The target is a Streptomyces protein containing a LexA repressor DNA-binding domain: MGRYREYLTERQEQILRHIRMAITGQGDAPTVAELAAAMGMQPSSLHYQLRELETKGAIVREPHRHRGIRLA

The starting binder is an antibody Fv: VH: EVQLVQSGAEVKKPGESLKISCKGSGYTFTKSMIGWVRQMPGKGLEWMGIIFILLGVTRYSPSFQGQVTISADKSITTAYLQWSSLKASDTAMYYCARKKMGSSRIYWGQGTLVTVSS VL: DIVMTQTPLSSPVTLGQPASISCRSSQSLHFEGEATFLSWLQQRPGQPPRLLIYDASNRFSGVPDRFSGSGAGTDFTLKISRVEAEDVGVYYCMQTLQLPVTFGGGTKVEIK

The two are predicted to dock like this:
């Protein structure tokens, strides 16, 4: 996990836990739609939280891939 | 090759319980999302709910919340749909559908006909 | 809930002629940085649904190239360039952007 995690909201911590579980082992991270569905959120609400997580350095979006989320 | 094989047709009476199954092969079960879809006689498709196998999360359509239970058994790569008390209006074809997390490709089971009549 | 509206309800088509099916969603099925969450399904008489098109325009494995999908945002079209007897059945659009997953009402394709 990135150094900026101590500034995360509880909701953001939950999102990171779900991302971590989903990418454990092999395979790509879930799509925003899939993660939102699993968390009981609207895709737009999750998208906002993912942008916040990226700004805080907790995740990295890979160039040229819409499913390219990984933990920092 | 991805295959979803559902349990056989059921003839039941109102008030009886029922659990139907969807066994998968040819894919990593834990990376799967398994949904259930109802098709009433002569009608279209209705999404009932989904289980996210890896996360252990189940989500239901509002129309089916509290009416059915979706579950899975990872050890035998099987998802389930169950009713505690069937109604005649539950007479329908029930399909399972599987999607891998991160993929848009969907595979369908052959269907399980459930007939509920007095 | 995202409402999916299909037209026509029935499409009788002369063998070898094209068919076109429209699907409109009540909100965009494209999410920024993601694919378009629109699929087309075929259900032949007495058979389960099968996937034809995913991500609005990609043919699934084993689907003949006479099937094509197009569209973006809220307007989508499935086309069959030359209808064959085996294409008889009901076609559904399906969105998977958000729960609940919703389907169009279906379009019955039949040979006249």
């Amino acid at each position: 996990m990135g150094r900026y995690r101590e500034y995360l909201t509880e909701r953001q911590e939950q999102i990171l836990r779900h991302i971590r579980m989903a990418i454990t082992g092999q395979g790509d991270a879930p799509t925003v739609a899939e993660l939102a569905a699993a968390m009981g959120m609207q895709p737009s609400s999750l998208h906002y939280q993912l942008r916040e997580l990226e700004t805080k350095g907790a995740i990295v979006r890979e160039p040229h891939r819409h499913r390219g989320i990984r933990l920092a | 090759e991805v295959q979803l094989v559902q349990s056989g047709a059921e003839v039941k009476k109102p008030g009886e319980s029922l659990k139907i199954s969807c066994k998968g092969s040819g894919y990593t079960f834990t990376k799967s999302m398994i949904g259930w879809v109802r098709q009433m006689p002569g009608k279209g498709l209705e999404w009932m709910g989904i289980i996210f196998i890896l996360l252990g999360v189940t989500r239901y359509s509002p129309s089916f919340q509290g009416q059915v239970t979706i579950s899975a058994d990872k050890s035998i790569t099987t998802a389930y749909l169950q009713w505690s008390s069937l109604k005649a209006s539950d007479t329908a074809m029930y399909y399972c559908a599987r999607k891998k997390m991160g993929s848009s490709r969907i595979y369908w089971g052959q269907g399980t006909l459930v007939t509920v009549s007095s | 809930d995202i409402v999916m509206t299909q037209t026509p309800l029935s499409s009788p088509v002369t063998l070898g002629q094209p068919a076109s099916i429209s699907c409109r969603s009540s909100q965009s099925l494209h999410f920024e940085g993601e694919a378009t969450f629109l699929s087309w399904l075929q259900q032949r008489p007495g058979q389960p649904p099968r996937l034809l098109i995913y991500d609005a325009s990609n043919r699934f494995s084993g689907v003949p190239d006479r099937f094509s999908g197009s569209g973006a945002g809220t307007d989508f079209t499935l086309k069959i360039s030359r209808v064959e007897a085996e294409d008889v059945g009901v076609y559904y659009c399906m969105q998977t952007l958000q729960l609940p997953v919703t389907f169009g009402g279906g379009t019955k394709v039949e040979i006249k």

Binder residues are marked HC (heavy chain) or LC (light chain) and numbered sequentially along each chain, not by an antibody scheme. Unmarked residues belong to the target. Every structure and binding outcome here comes from computation, not measurement.

The site spans several helices and their adjoining loops. CDR-H2 lies against His18, Met21, Ala22, Ala37 and Ala38, while HC Lys99 in CDR-H3 forms a salt bridge with the target's Glu34. The light chain covers Thr31 through Ala33 and the surface around Pro43. Each mutant is compared with its parent, the best design so far.

Under LC Phe37 to Tyr, the predicted affinity moves upward. Both rings rest on Ala33 from CDR-L1, but tyrosine's hydroxyl adds a hydrogen bond to Thr31. Gaining a polar contact without giving up packing probably explains the benefit, and this mutant becomes the parent.

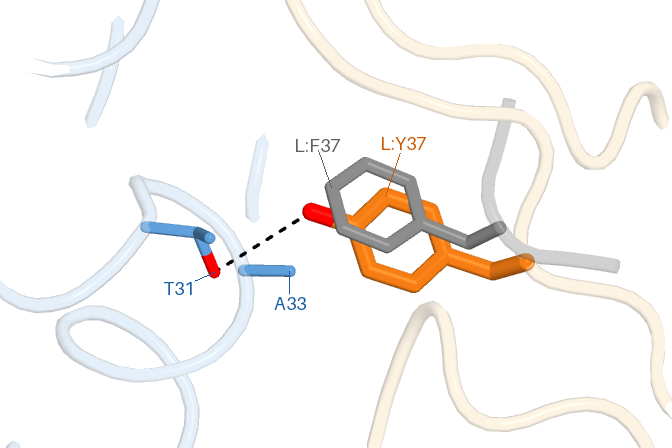
LC Phe37 to Tyr, with the old side chain gray, the new one orange, and target residues Thr31 and Ala33 blue. Throughout, dashed lines are the polar contacts of just the one model drawn; only those that persist from model to model count as bonds in the text.

If HC Arg59 to Lys and LC Gly33 to His are introduced, the target is expected to find the binder an essentially unchanged partner. In CDR-H2, arginine hydrogen-bonds to the Ala38 backbone and lies against Gly40, whereas lysine only grazes that stretch. The CDR-L1 histidine reaches Pro63. The changes may be neutral or may offset each other, and neither is kept.

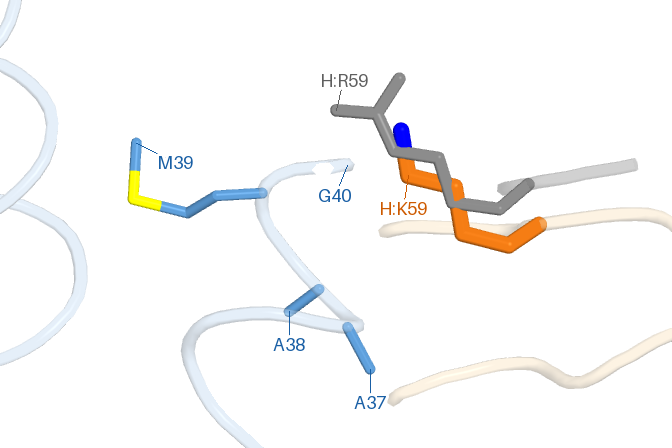
HC Arg59 to Lys, beside Ala37, Ala38, Met39 and Gly40.

LC Glu32 is changed to Asp, and predicted binding stays about the same. The shorter CDR-L1 acid hydrogen-bonds to His47, which glutamate hardly contacts, but LC Glu34 loses a bond to the Ala33 backbone. This looks like an even trade, and the parent stays.

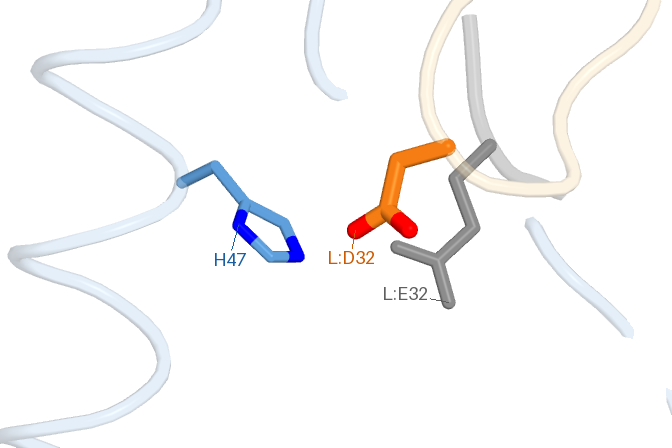
LC Glu32 to Asp, beside His47.

HC Arg59 to Leu, set against the parent, is predicted to be far weaker. Leucine's side chain can neither donate the hydrogen bond to Ala38 nor supply a positive charge. The mutant has no reliable bound structure, so this explanation rests on chemistry alone.

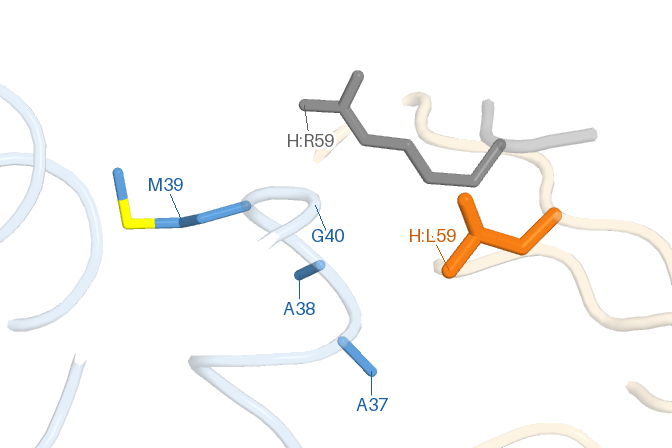
HC Arg59 to Leu, with Ala37 through Gly40.

Predicted binding after HC Arg59 to Leu and LC Leu97 to Trp is far weaker. The parent's CDR-L3 leucine sits on Pro43, but the mutant cannot be placed with confidence. Since the HC change is very damaging alone, we learn little about the tryptophan.

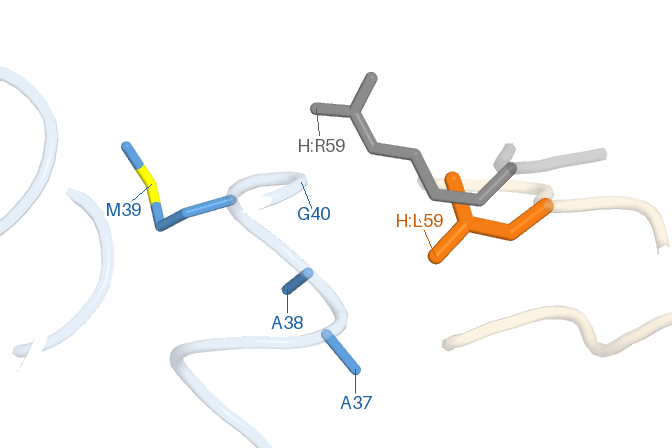
HC Arg59 to Leu, near Ala37, Ala38, Met39 and Gly40.

Under HC Met101 to Leu and LC Tyr37 to Met, the modelled affinity moves downward. The CDR-H3 leucine keeps Pro30 and adds Ala22, Gln26 and Glu34, with a backbone hydrogen bond to Gln26. The LC methionine, however, loses the Thr31 bond and most of the Ala33 packing, and LC Glu34 loses its bond to Ala33. The light-chain losses may outweigh the added contacts.

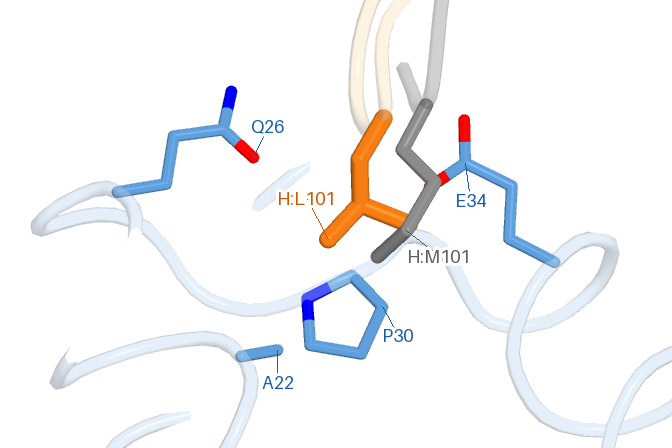
HC Met101 to Leu, among Ala22, Gln26, Pro30 and Glu34.

If HC Arg59 to Tyr is engineered in, the binder is predicted to be a much looser partner. No dependable complex emerges to show what replaces the Ala38 and Gly40 contacts. Leucine and tyrosine both fare badly while lysine is tolerated in a double mutant, suggesting a need for a flexible, positive side chain. Such a group suits the exposed backbone carbonyls at a helix end.

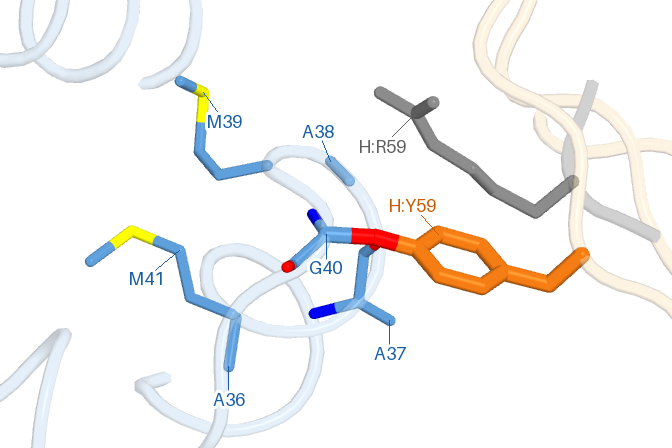
HC Arg59 to Tyr, with Ala36 through Met41.

The changes HC Ser103 to Met and LC Leu97 to Arg bring a predicted decline. The CDR-H3 methionine only skims Glu34, as serine does, and brushes Arg67. The new arginine still meets Pro43, and HC Leu54 gains Gly25. These contacts do not explain the decline.

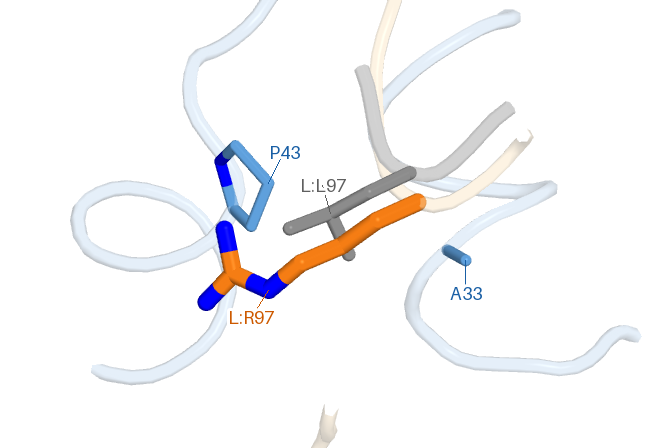
LC Leu97 to Arg, beside Ala33 and Pro43.

LC Leu99 to Trp, compared with the parent, is computed to be far weaker. This CDR-L3 leucine fits against Ala37, and the mutant's placement is uncertain. A bulky indole may simply not fit where leucine does.

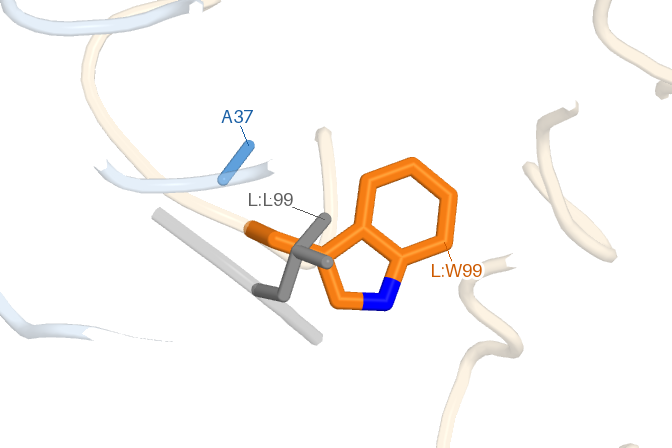
LC Leu99 to Trp, beside Ala37.

Predicted binding after HC Phe52 to Met and LC Phe31 to Leu is stronger. The CDR-H2 methionine keeps Ala38 and trades Ala37 for Glu34. The CDR-L1 leucine keeps Val32 and Pro43, trading Ser44 and His47 for Ala33. Elsewhere, HC Leu54 gains Gly25 and Gln26, and HC Arg59 bonds to the Ala37 backbone. HC Leu55 leaves Met21, and the bonds from LC Glu34 to Ala33 and LC Tyr37 to Thr31 disappear. Replacing rigid rings may let the interface settle more comfortably, though neither change can be credited alone. Both carry forward.

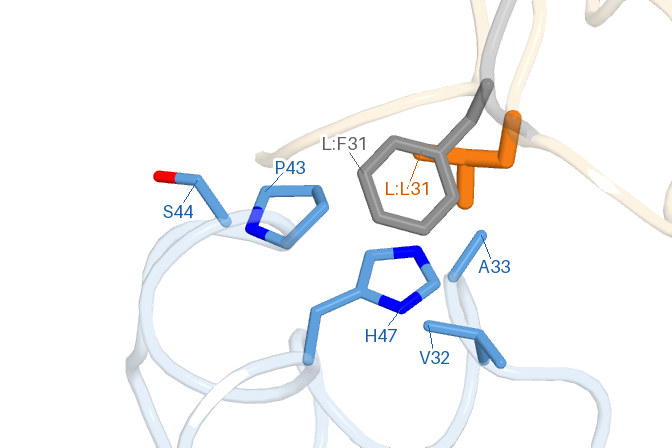
LC Phe31 to Leu, with Val32, Ala33, Pro43, Ser44 and His47.

Under LC Leu99 to Trp in this new parent, the predicted affinity moves downward. Tryptophan makes only glancing contact with Ala37, where leucine sits snugly. HC Met52 picks up Ala37, while HC Met101 loses Gln26. The larger side chain is thus disfavored in both backgrounds.

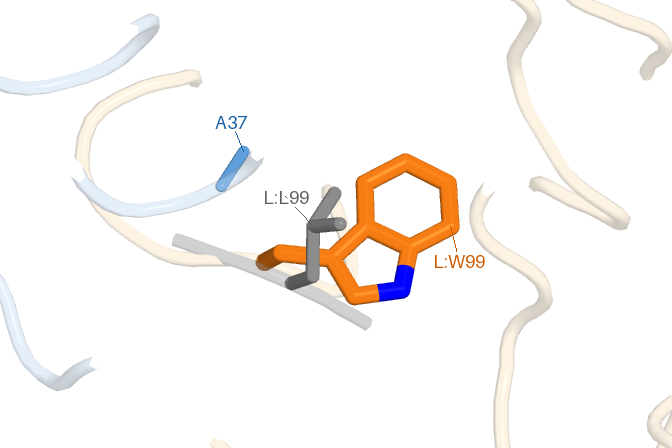
LC Leu99 to Trp, shown with Ala37.

If LC Glu34 to Gly and LC Leu97 to Glu are introduced, the target is expected to find the binder a far looser partner. Glycine gives up CDR-L1 packing on Thr31 and Val32 and a hydrogen bond to the Val32 backbone. The new glutamate scarcely reaches Pro43 or Ala33, nonpolar neighbors that offer a charge little. HC Met52 gains Ala37, apparently too little to compensate.

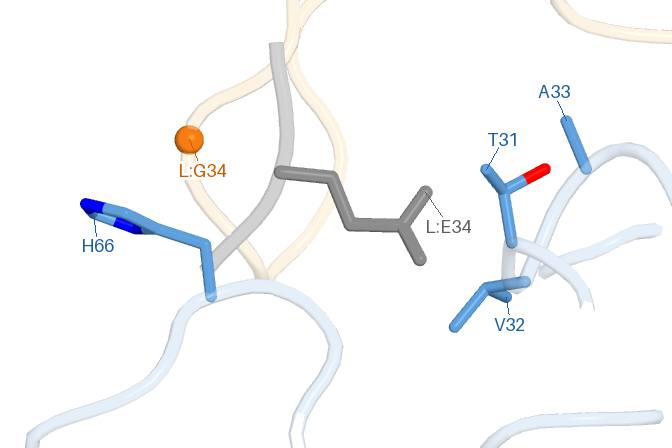
LC Glu34 to Gly, with Thr31, Val32, Ala33 and His66.

The changes HC Met33 to Ile and HC Gly102 to Leu bring a predicted improvement. In CDR-H1, isoleucine lies against Glu34 just as methionine does. In CDR-H3, leucine keeps glycine's backbone hydrogen bond to Glu34 and adds packing against Gln26, Asp28, Pro30 and Arg67, while HC Met101 loses Gln26. Covering that surface is a plausible source of the gain, but the changes are not tested separately. Both enter the parent.

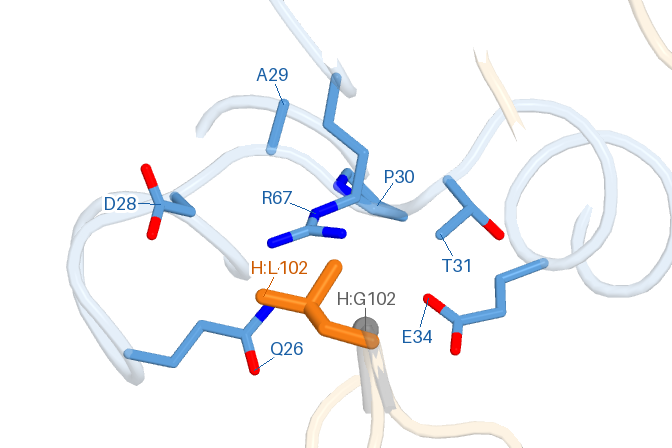
HC Gly102 to Leu, among Gln26, Asp28, Pro30, Glu34 and Arg67.

HC Leu54 to Val with LC Leu97 to Tyr is predicted to be weaker than the parent. The shorter CDR-H2 valine keeps Ala22 and Gly25 but misses Gln26, and tyrosine stays on Pro43. HC Leu102 trades Gln26 for Thr31, and HC Leu55 gains Ala22. Uncovering Gln26 may be the cost, although the tyrosine could also contribute.

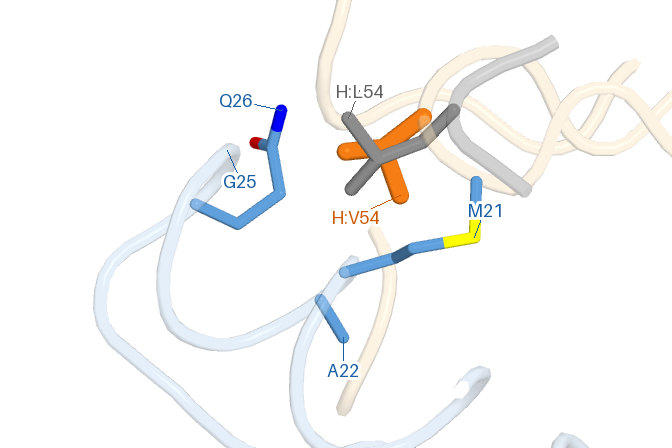
HC Leu54 to Val, with Met21, Ala22, Gly25 and Gln26.

Modelled binding after HC Val57 to Met and LC Thr96 to Tyr is weaker. The CDR-H2 methionine keeps Ala38 and adds His18, while the CDR-L3 tyrosine, like threonine, only brushes Ala33. LC Leu31 loses its Ala33 contact, so the extra bulk may disturb nearby packing.

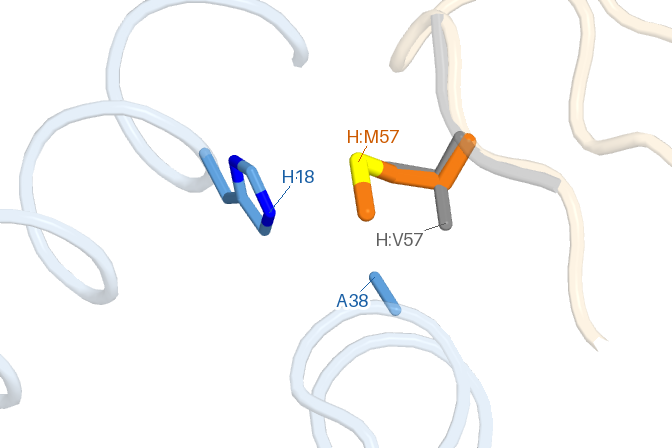
HC Val57 to Met, beside His18 and Ala38.

Under LC His30 to Leu and LC Leu31 to Phe, the computed affinity moves downward. Neither residue at LC position 30 holds a lasting target contact. The restored phenylalanine regains Ser44 and His47 but leaves Ala33; LC Glu32 gains a bond to His47, and LC Glu34 loses Thr31. Packing around Thr31 and Ala33 may matter more than reaching His47, though an indirect effect of LC Leu30 is possible.

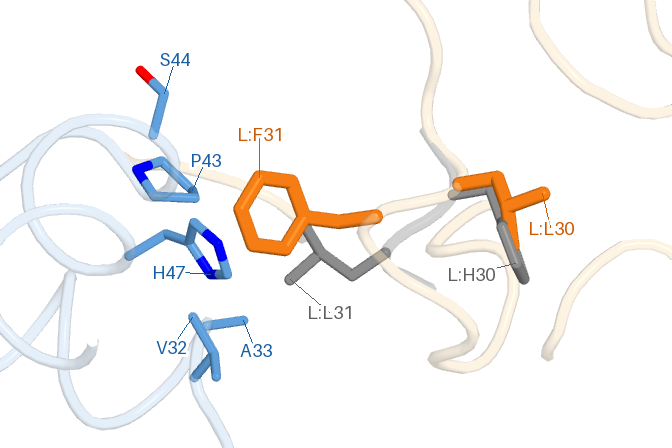
LC Leu31 to Phe and LC His30 to Leu, with Val32, Ala33, Pro43, Ser44 and His47.

If HC Met101 to Lys and LC Tyr37 to Ile are engineered in, the binder is predicted to be a much looser partner. In the parent, methionine rests on Pro30 and Glu34, and tyrosine on Ala33. The mutant yields no trustworthy arrangement, so a charge beside Pro30 and the loss of the ring are only candidate causes.

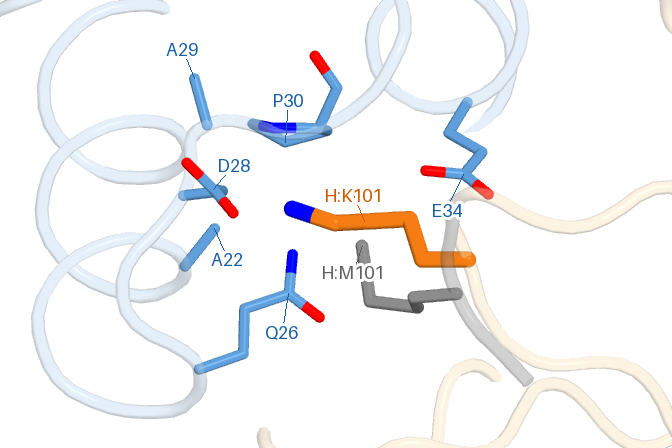
HC Met101 to Lys, laid onto the parent's pose, with Ala22, Gln26, Asp28, Pro30 and Glu34.

The best design carries HC Met33 to Ile, HC Phe52 to Met, HC Gly102 to Leu, LC Phe31 to Leu and LC Phe37 to Tyr. It has a confidently modelled interface and is predicted to bind far better than the start: VH: EVQLVQSGAEVKKPGESLKISCKGSGYTFTKSIIGWVRQMPGKGLEWMGIIMILLGVTRYSPSFQGQVTISADKSITTAYLQWSSLKASDTAMYYCARKKMLSSRIYWGQGTLVTVSS VL: DIVMTQTPLSSPVTLGQPASISCRSSQSLHLEGEATYLSWLQQRPGQPPRLLIYDASNRFSGVPDRFSGSGAGTDFTLKISRVEAEDVGVYYCMQTLQLPVTFGGGTKVEIK

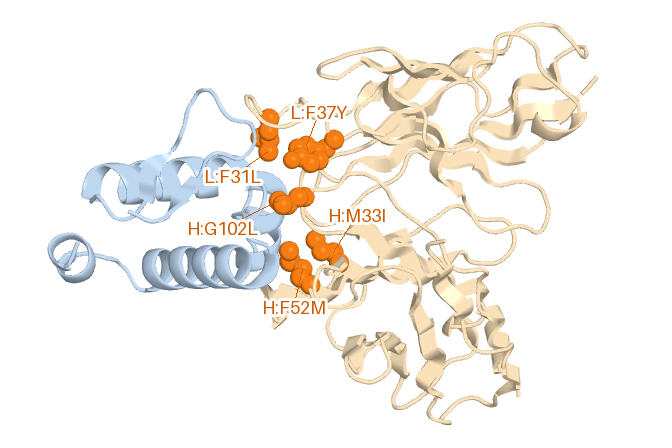
The final complex, with the target pale blue, the binder pale orange, and side chains that differ from the start as orange spheres.

Against this target, the predictions favor medium-sized hydrophobic side chains around a few polar anchors. The anchors are HC Arg59 on the Ala37 and Ala38 backbone, LC Glu34 on the Val32 backbone, and HC Lys99, never varied here, paired with the target's Glu34. Around them, HC Ile33 and HC Met52 lie against Glu34, HC Leu54 reaches Gln26, and HC Met101 and HC Leu102 cover Pro30. LC Leu31 and LC Tyr37 cover Ala33, LC Leu97 meets Pro43, and LC Leu99 meets Ala37.

The predictions argue most clearly against leucine or tyrosine at HC position 59 and tryptophan at LC position 99. With less certainty, because the changes come in pairs, they also disfavor removing the LC Glu34 side chain or the LC Tyr37 ring, shortening HC Leu54, and replacing LC Leu97 with a charged or aromatic residue.